# Edits to a minibinder against Group-specific protein

Target, Group-specific protein: MIKKHEIYKKDNWNMMTIEVQGKYIVLREISDQWGEETHTFLSRPALMHWANNRFPKVEFQNNEEEWHQLMAAFKEV

Starting minibinder: NNARRGRGLTPRQRRRARARKRELRNLFERAERRFGNLPFFPRRDVRELVEEALELVEELIEDESYSEKWVRVFRKKRQKLREMLAALQ

Predicted complex (target, then binder):
């Protein structure tokens, strides 16, 4: 069974999911404003590096809980 | 030539165009997040980020690698960035 990790889901047209497909970690980001993009990583450290660049901790100073929830979701992959 | 916008791209050109669009999205969302959380961020820092995003979006609007549909999206983002900048002046 392939587990689908939901990083965030605002609605069916704005969401981010990750699936592990063999040795690849496949991230899909769906946006009604920006379209769909797929990113492939060969390791969890590469995924975490990408995640920290995409969601910089400093930008969540007034909502640190949101940042921690995002990072926890990435770490569960 | 306008009918050819976003068409006939090599795989390398297509990857570059997507990467630059992703960069714009990242800058734009960071700008929106910081702007929406003033005064937790110094206004000068937010203005500089908005200006960086504006510089990139202007480049993408003029880049023939993007379809007319995407250029319309970029123009809407440019307008929103201009509104943020005006509020930060």
């Amino acid at each position: 069974m392939i587990k689908k990790h939901e990083i965030y889901k605002k609605d069916n047209w704005n969401m981010m999911t990750i699936e592990v497909q063999g040795k690849y970690i496949v991230l899909r980001e769906i946006s009604d404003q920006w379209g769909e993009e797929t990113h492939t990583f060969l390791s969890r450290p590469a995924l975490m590096h990408w995640a920290n660049n995409r969601f910089p901790k400093v930008e969540f100073q007034n909502n640190e809980e949101e940042w921690h929830q995002l990072m926890a979701a990435f770490k569960e992959v | 030539n306008n009918a050819r916008r976003g068409r006939g791209l090599t795989p390398r050109q297509r990857r570059r165009a997507r990467a630059r669009k992703r960069e714009l999205r990242n800058l734009f969302e960071r700008a929106e997040r910081r702007f929406g959380n003033l005064p937790f961020f110094p206004r000068r820092d937010v203005r500089e980020l908005v200006e960086e995003a504006l510089e990139l979006v202007e480049e993408l609007i003029e880049d023939e690698s993007y379809s007319e549909k995407w250029v319309r999206v970029f123009r809407k983002k440019r307008q929103k960035l201009r509104e943020m900048l005006a509020a930060l002046q």

All structures and binding effects described here are computed predictions, and none has been measured.

1. Pro39→Ser/Phe40→Gly changes adjacent residues in a binder loop. Pro39 has no steady contact with the target, while Phe40 rests against target Asn62. The pair is predicted to improve binding, and this variant becomes the incumbent, the design on which further edits are made. Gly40 now makes a backbone hydrogen bond with target Gln61. A more flexible loop may let the main chain approach the target, though the gain cannot be assigned to either edit alone.

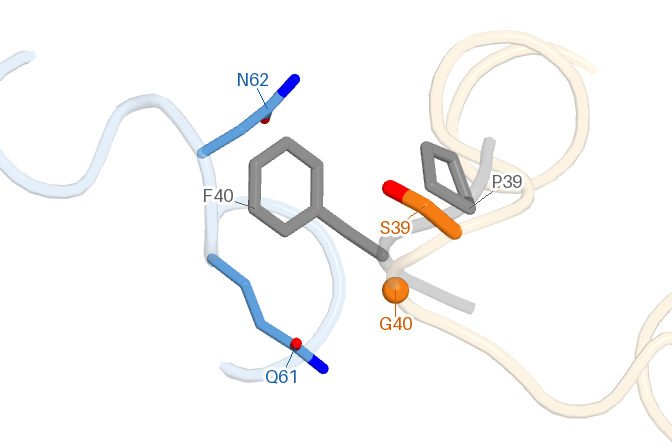
Pro39→Ser/Phe40→Gly near target Gln61 and Asn62, with old side chains in gray, new ones in orange and target residues in blue. Throughout, dashed lines are the polar contacts of just the one model drawn; the text follows the consensus of the predictions, so the two can differ.

2. Glu51→Gln removes a charge from binder helix 2, at a position with no lasting target contact. The edit is predicted to be neutral, and the incumbent stays. Gln51 does not engage the target either, which probably explains the indifference.

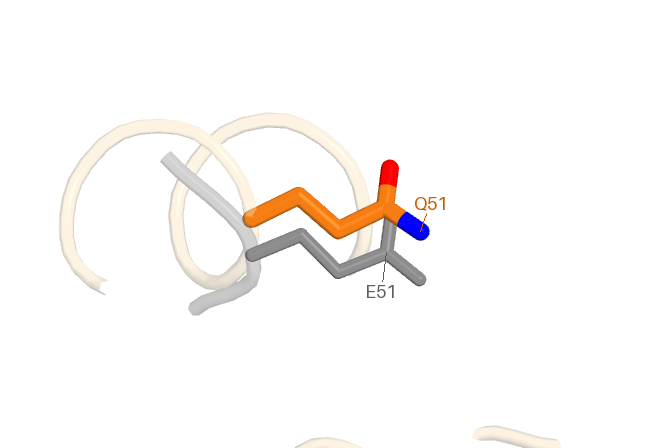
Glu51→Gln, with no target residue close enough to be drawn.

3. Arg22→Lys/Arg33→Lys swaps two arginines on binder helix 1. Arg22 lies against target Glu37 and His39, forming a salt bridge with the former. Arg33 touches target Phe60, pairs with Glu59 and hydrogen-bonds to the backbone of target Arg54, close to that residue's positive charge. By the model, the variant is far less likely to bind, and it is dropped. It cannot be placed reliably on the target, so its contacts are unknown. Since lysine keeps the charge, side-chain shape or hydrogen bonding presumably matters at one or both positions.

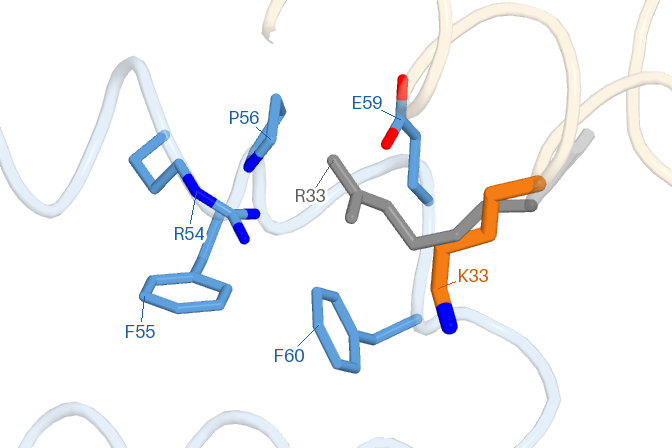
Arg33→Lys, with target Arg54, Pro56, Glu59 and Phe60.

4. Arg33→Val puts a small hydrophobic residue in place of the arginine that reaches target Arg54, Glu59 and Phe60. Predicted affinity rises, making this the incumbent. Val33 keeps only the packing against target Glu59. Relief of the repulsion with target Arg54 may outweigh the lost salt bridge and hydrogen bond. The result also casts suspicion on Lys22 in variant 3, without clearing Lys33.

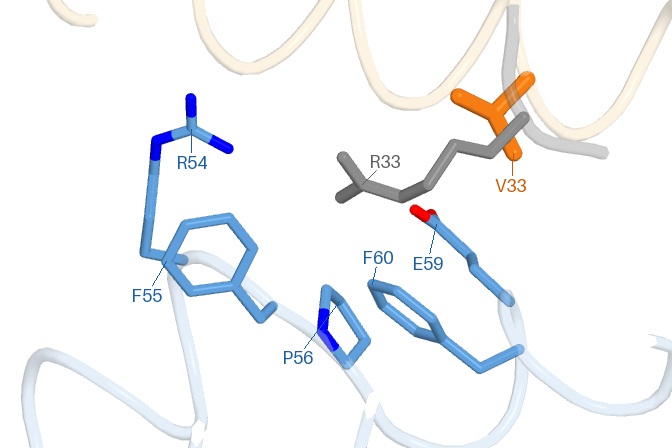
Arg33→Val beside target Arg54, Pro56, Glu59 and Phe60.

5. Val33→Arg/Gly40→Ala restores the arginine and adds a methyl group to the loop. In the incumbent, Val33 sits against target Glu59 and Gly40 just grazes target Gln61. The variant ranks far lower and is set aside. Arg33 recovers its earlier contacts, Ala40 still only brushes Gln61, and binder Arg18 gains a salt bridge to target Glu37. Undoing variant 4 should account for some of the loss, and its size hints that the loop also prefers the backbone freedom of glycine.

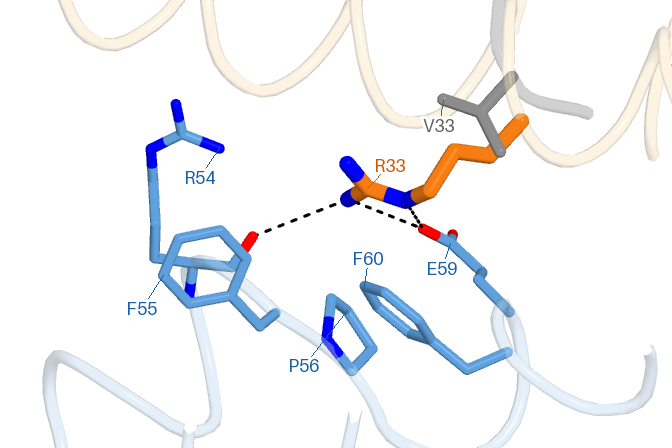
Val33→Arg, shown with target Arg54, Pro56, Glu59 and Phe60.

6. Lys76→Glu reverses a charge on binder helix 3, where the lysine makes no sustained contact with the target. Predicted affinity is about the same, so Lys76 is retained. The glutamate also stays out of the interface, and the sign of the charge here seems to matter little.

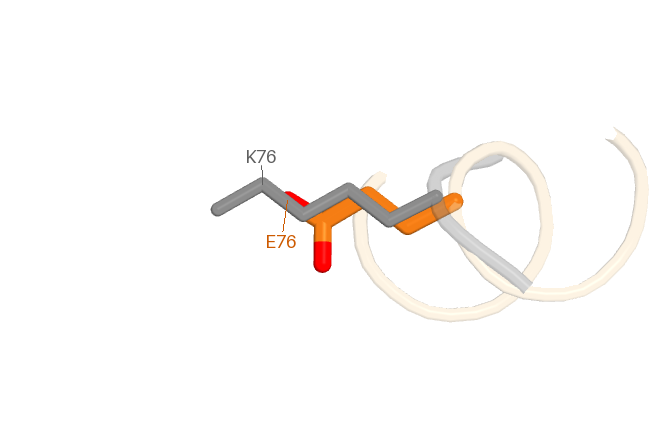
Lys76→Glu, with no target residue near enough to appear.

7. Arg22→Tyr/Asn37→Gly replaces the arginine that meets target Glu37 and His39, along with a loop asparagine that skims target Gln61 and Asn62. The combination is predicted to be strongly deleterious and is not kept. Tyr22 hydrogen-bonds to target Glu29 and Arg54 and nestles among target Glu29, Glu37, His39 and Trp50. Gly37 faintly touches target Asn62, while binder Phe41 trades its contact with target Glu59 for one with Gln61. The tyrosine's contacts may not repay the lost salt bridge to Glu37, or the altered loop may be responsible.

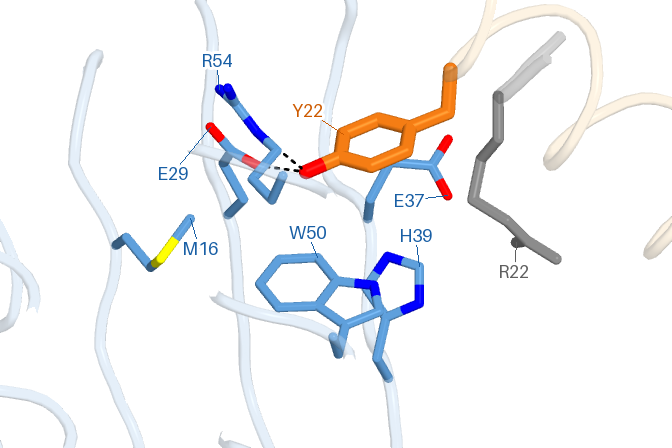
Arg22→Tyr among target Glu29, Glu37, His39, Trp50 and Arg54.

8. Arg30→Phe/Trp70→Val edits binder helices 1 and 3. Arg30 lies along target Pro56 and forms a salt bridge with Glu59, near the like charge of target Arg54, while Trp70 leans on target Trp34. Predicted affinity falls sharply, and the incumbent stands. No dependable bound arrangement emerges. Losing a salt bridge and shrinking an aromatic partner of Trp34 are both plausible causes, and this variant cannot separate them.

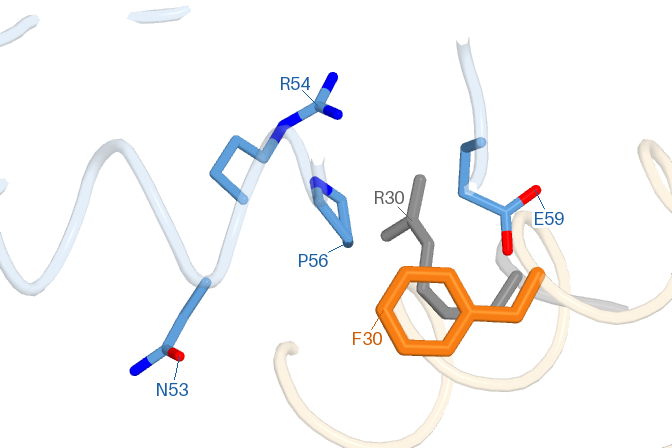
Arg30→Phe, with target Asn53, Arg54, Pro56 and Glu59.

9. Arg25→Lys/Val33→Arg alters two positions on helix 1. Arg25 forms a salt bridge with target Glu29 and lies against target Trp34, close to Arg54, while Val33 touches target Glu59. The edits are predicted to impair binding severely and are discarded. Lys25 keeps the arginine's partners, and Arg33 here merely rests on Glu59. Binder Asn37 gains contact with target Asn62, and binder Arg22 loses its packing against target Glu37. These modest shifts do not explain so large a loss, although Arg33 has already compared unfavorably with valine.

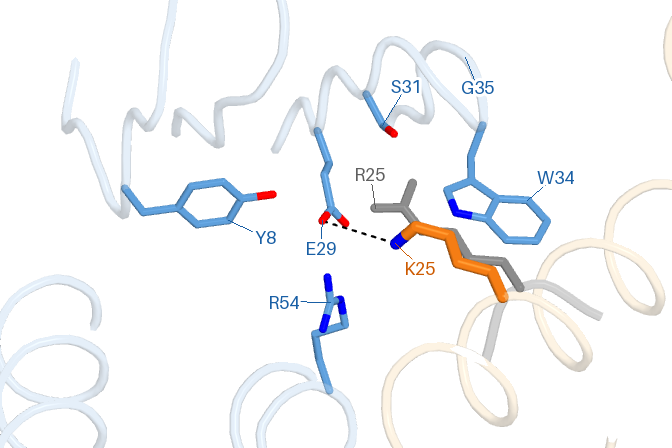
Arg25→Lys near target Tyr8, Glu29, Trp34 and Arg54.

10. Glu55→Ala trims a helix 2 side chain that has no steady partner on the target. The variant ranks about level with the incumbent and does not replace it. Ala55 finds no partner either. Together with variant 2, this suggests that this face of helix 2 contributes little to the interface.

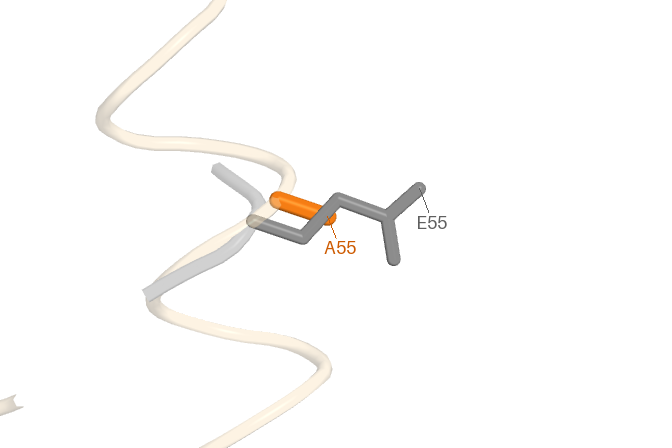
Glu55→Ala, with no target residue within drawing distance.

11. Phe41→Asn/Trp70→Arg exchanges two binder aromatics for polar residues. Phe41, in the loop, covers target Val58 and Glu59, and Trp70 contacts target Trp34. The model makes this variant much less likely to bind, so neither edit is carried forward. Its position on the target is too uncertain to read contacts from. The likely cost is lost hydrophobic packing, at either site or both.

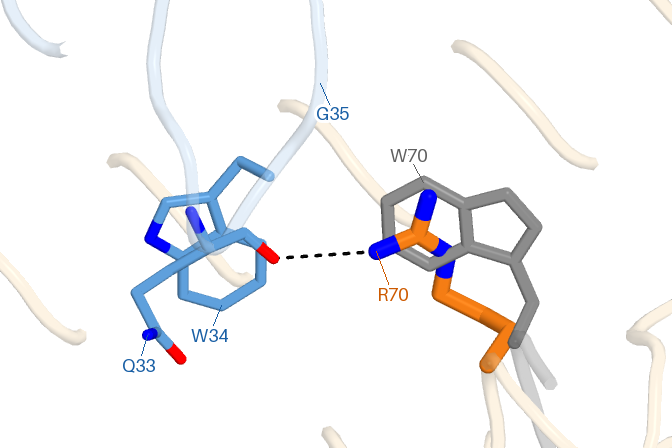
Trp70→Arg, with target Gln33, Trp34 and Gly35.

12. Glu29→Arg reverses the charge of the binder's helix 1 glutamate, which forms a salt bridge with target Arg54. The predicted effect is neutral, and the incumbent keeps its glutamate. Arg29 sits near the positive charge of Arg54 but finds a salt bridge with target Glu59, while binder Arg25 is no longer close to Arg54. The electrostatic gains and losses appear roughly to cancel.

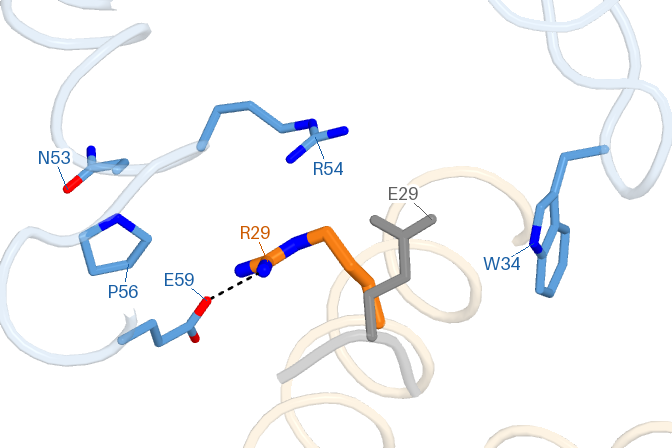
Binder Glu29→Arg beside target Trp34, Arg54 and Glu59.

13. Arg34→Val/Lys77→Gln removes two positive charges from the binder. Arg34, on helix 1, lies against target Glu59 in a salt bridge. Lys77, on helix 3, hydrogen-bonds to target Gln33 and runs alongside target Trp34. Predicted affinity falls steeply, leaving the incumbent in place. The model offers no trustworthy complex. Both new side chains are shorter and uncharged, so either could fail to hold the old partners.

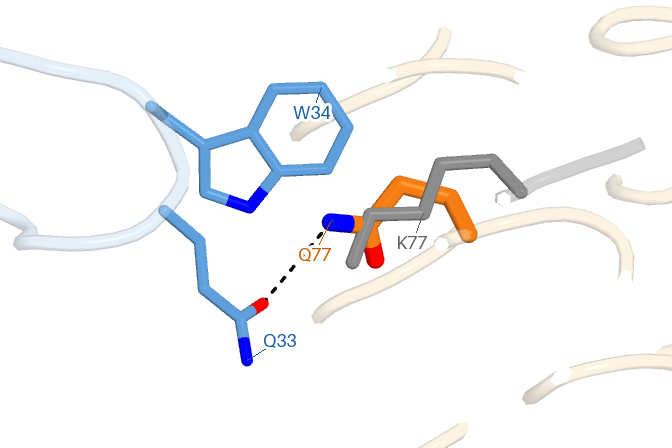
Lys77→Gln, with target Gln33 and Trp34.

14. Val33→Arg/Trp70→Phe replaces the valine touching target Glu59 and the tryptophan touching target Trp34. The variant ranks higher and becomes the incumbent. Arg33 again engages target Arg54, Glu59 and Phe60, and Phe70 fits against both Trp34 and Gly35 of the target. Binder Lys21 gains a hydrogen bond to the Trp34 backbone, binder Asn37 meets target Asn62, and binder Val73 meets target Gln33. Packing is lost between binder Arg22 and target Glu37, and between binder Phe28 and Trp34. This sequence differs from the lower-ranked variant 1 only at position 70, so the credit points to phenylalanine, whose smaller ring may let the binder settle more closely around the target loop.

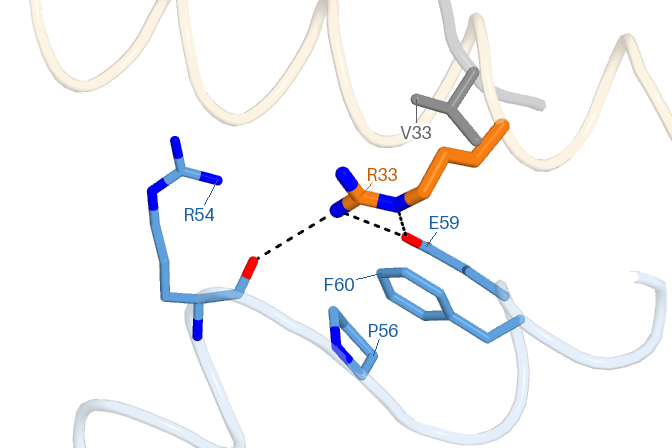
Val33→Arg alongside target Arg54, Pro56, Glu59 and Phe60.

15. Lys77→Arg keeps the charge of the residue that hydrogen-bonds to target Gln33 and flanks target Trp34. The edit is predicted to impair binding greatly, and Lys77 stays. Arg77 still touches Trp34 but makes no hydrogen bond to Gln33, while binder Arg22 regains its packing against target Glu37. The broad guanidinium group probably cannot take up the position of lysine's compact amine.

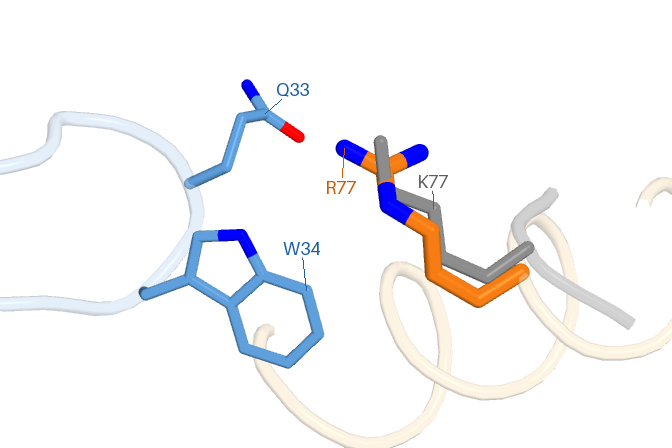
Lys77→Arg next to target Gln33 and Trp34.

16. Lys77→Gln, this time alone, puts a neutral amide in place of the same lysine beside target Gln33 and Trp34. It is predicted to be deleterious, though less so than arginine, and is not adopted. Gln77 keeps the Trp34 contact and loses the bond to Gln33. Binder Phe70 leaves target Gly35, and binder Phe28 returns to Trp34. Further away, binder Arg33 moves from target Arg54 and switches its salt bridge from Glu59 to Glu66, and binder Asn37 hydrogen-bonds to the target Gln61 backbone. Both replacements at position 77 lose the Gln33 hydrogen bond, suggesting that it matters more than charge alone.

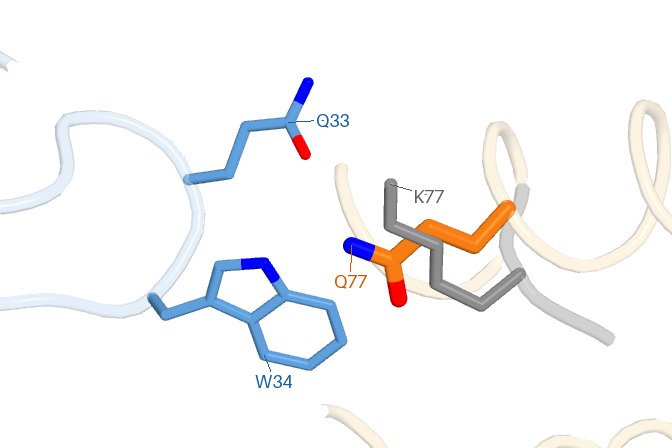
Lys77→Gln next to target Gln33 and Trp34.

17. Leu24→Ile moves the branch point of a helix 1 side chain that rests on target Trp34. The variant ranks far lower, and the incumbent holds. Ile24 still touches Trp34, but binder Lys21 and Phe70 no longer pack against that residue, and Phe70 also loses target Gly35. Binder Phe28 gains contact with Trp34, and binder Arg22 hydrogen-bonds to the target Thr38 backbone. Branching nearer the main chain seems to disturb the fit of the whole pocket around the tryptophan.

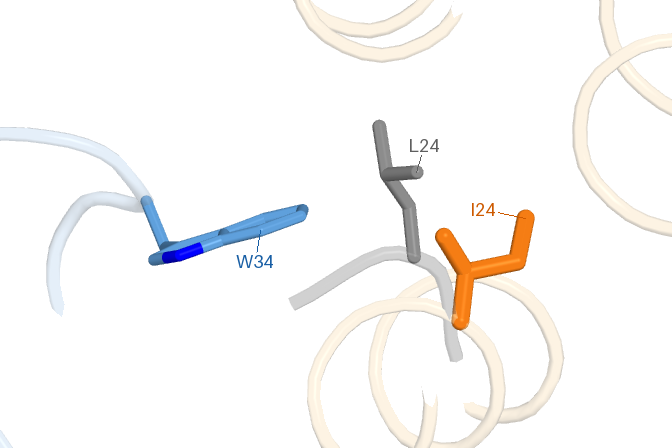
Leu24→Ile against target Trp34.

The best design is variant 14, which carries Pro39→Ser/Phe40→Gly/Trp70→Phe, with position 33 back at its original arginine. By the model, it is far more likely to bind than the starting design, and its interface is predicted with confidence.

Final sequence: NNARRGRGLTPRQRRRARARKRELRNLFERAERRFGNLSGFPRRDVRELVEEALELVEELIEDESYSEKFVRVFRKKRQKLREMLAALQ

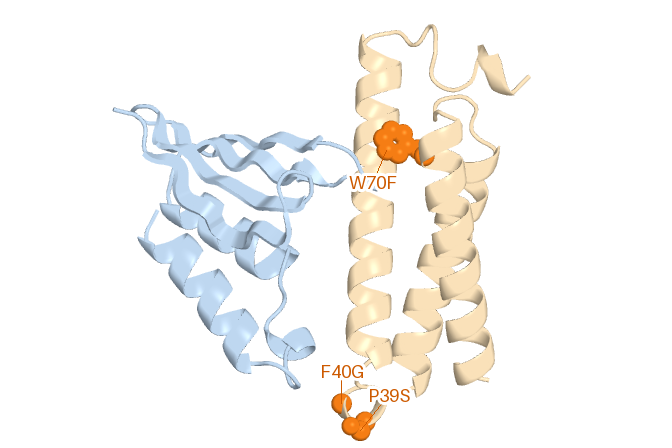
The whole final complex, with the target in pale blue, the binder in pale orange and the side chains that differ from the start as orange spheres.

The predictions favor a binder that closely encloses target Trp34, here with Lys21, Leu24 and Arg25 from helix 1 and Phe70, Phe74 and Lys77 from helix 3. This is where the evidence is cleanest. Position 24 prefers leucine to isoleucine, position 70 prefers phenylalanine to tryptophan, and position 77 prefers a lysine that can hydrogen-bond to target Gln33.

Beyond that pocket, the favored design meets the target's acidic residues with arginines: Arg22 for target Glu37, Arg25 for target Glu29, and Arg30 and Arg34 for target Glu59. Binder Phe41 adds a hydrophobic contact with target Val58, next to the favored Ser39/Gly40 pair. These positions were changed only in double edits, so their individual importance is less certain. Near target Arg54 there is more latitude. Binder position 29 accepts glutamate or arginine, and valine outranks arginine at position 33 alongside Trp70, although it is untested with Phe70. The edits at binder positions 51, 55 and 76, outside the interface, make little predicted difference.

The predictions argue against giving up the aromatic rings at binder positions 41 and 70, stripping the salt-bridging arginines at 22, 25, 30 and 34, or assuming that a conservative swap is harmless around target Trp34.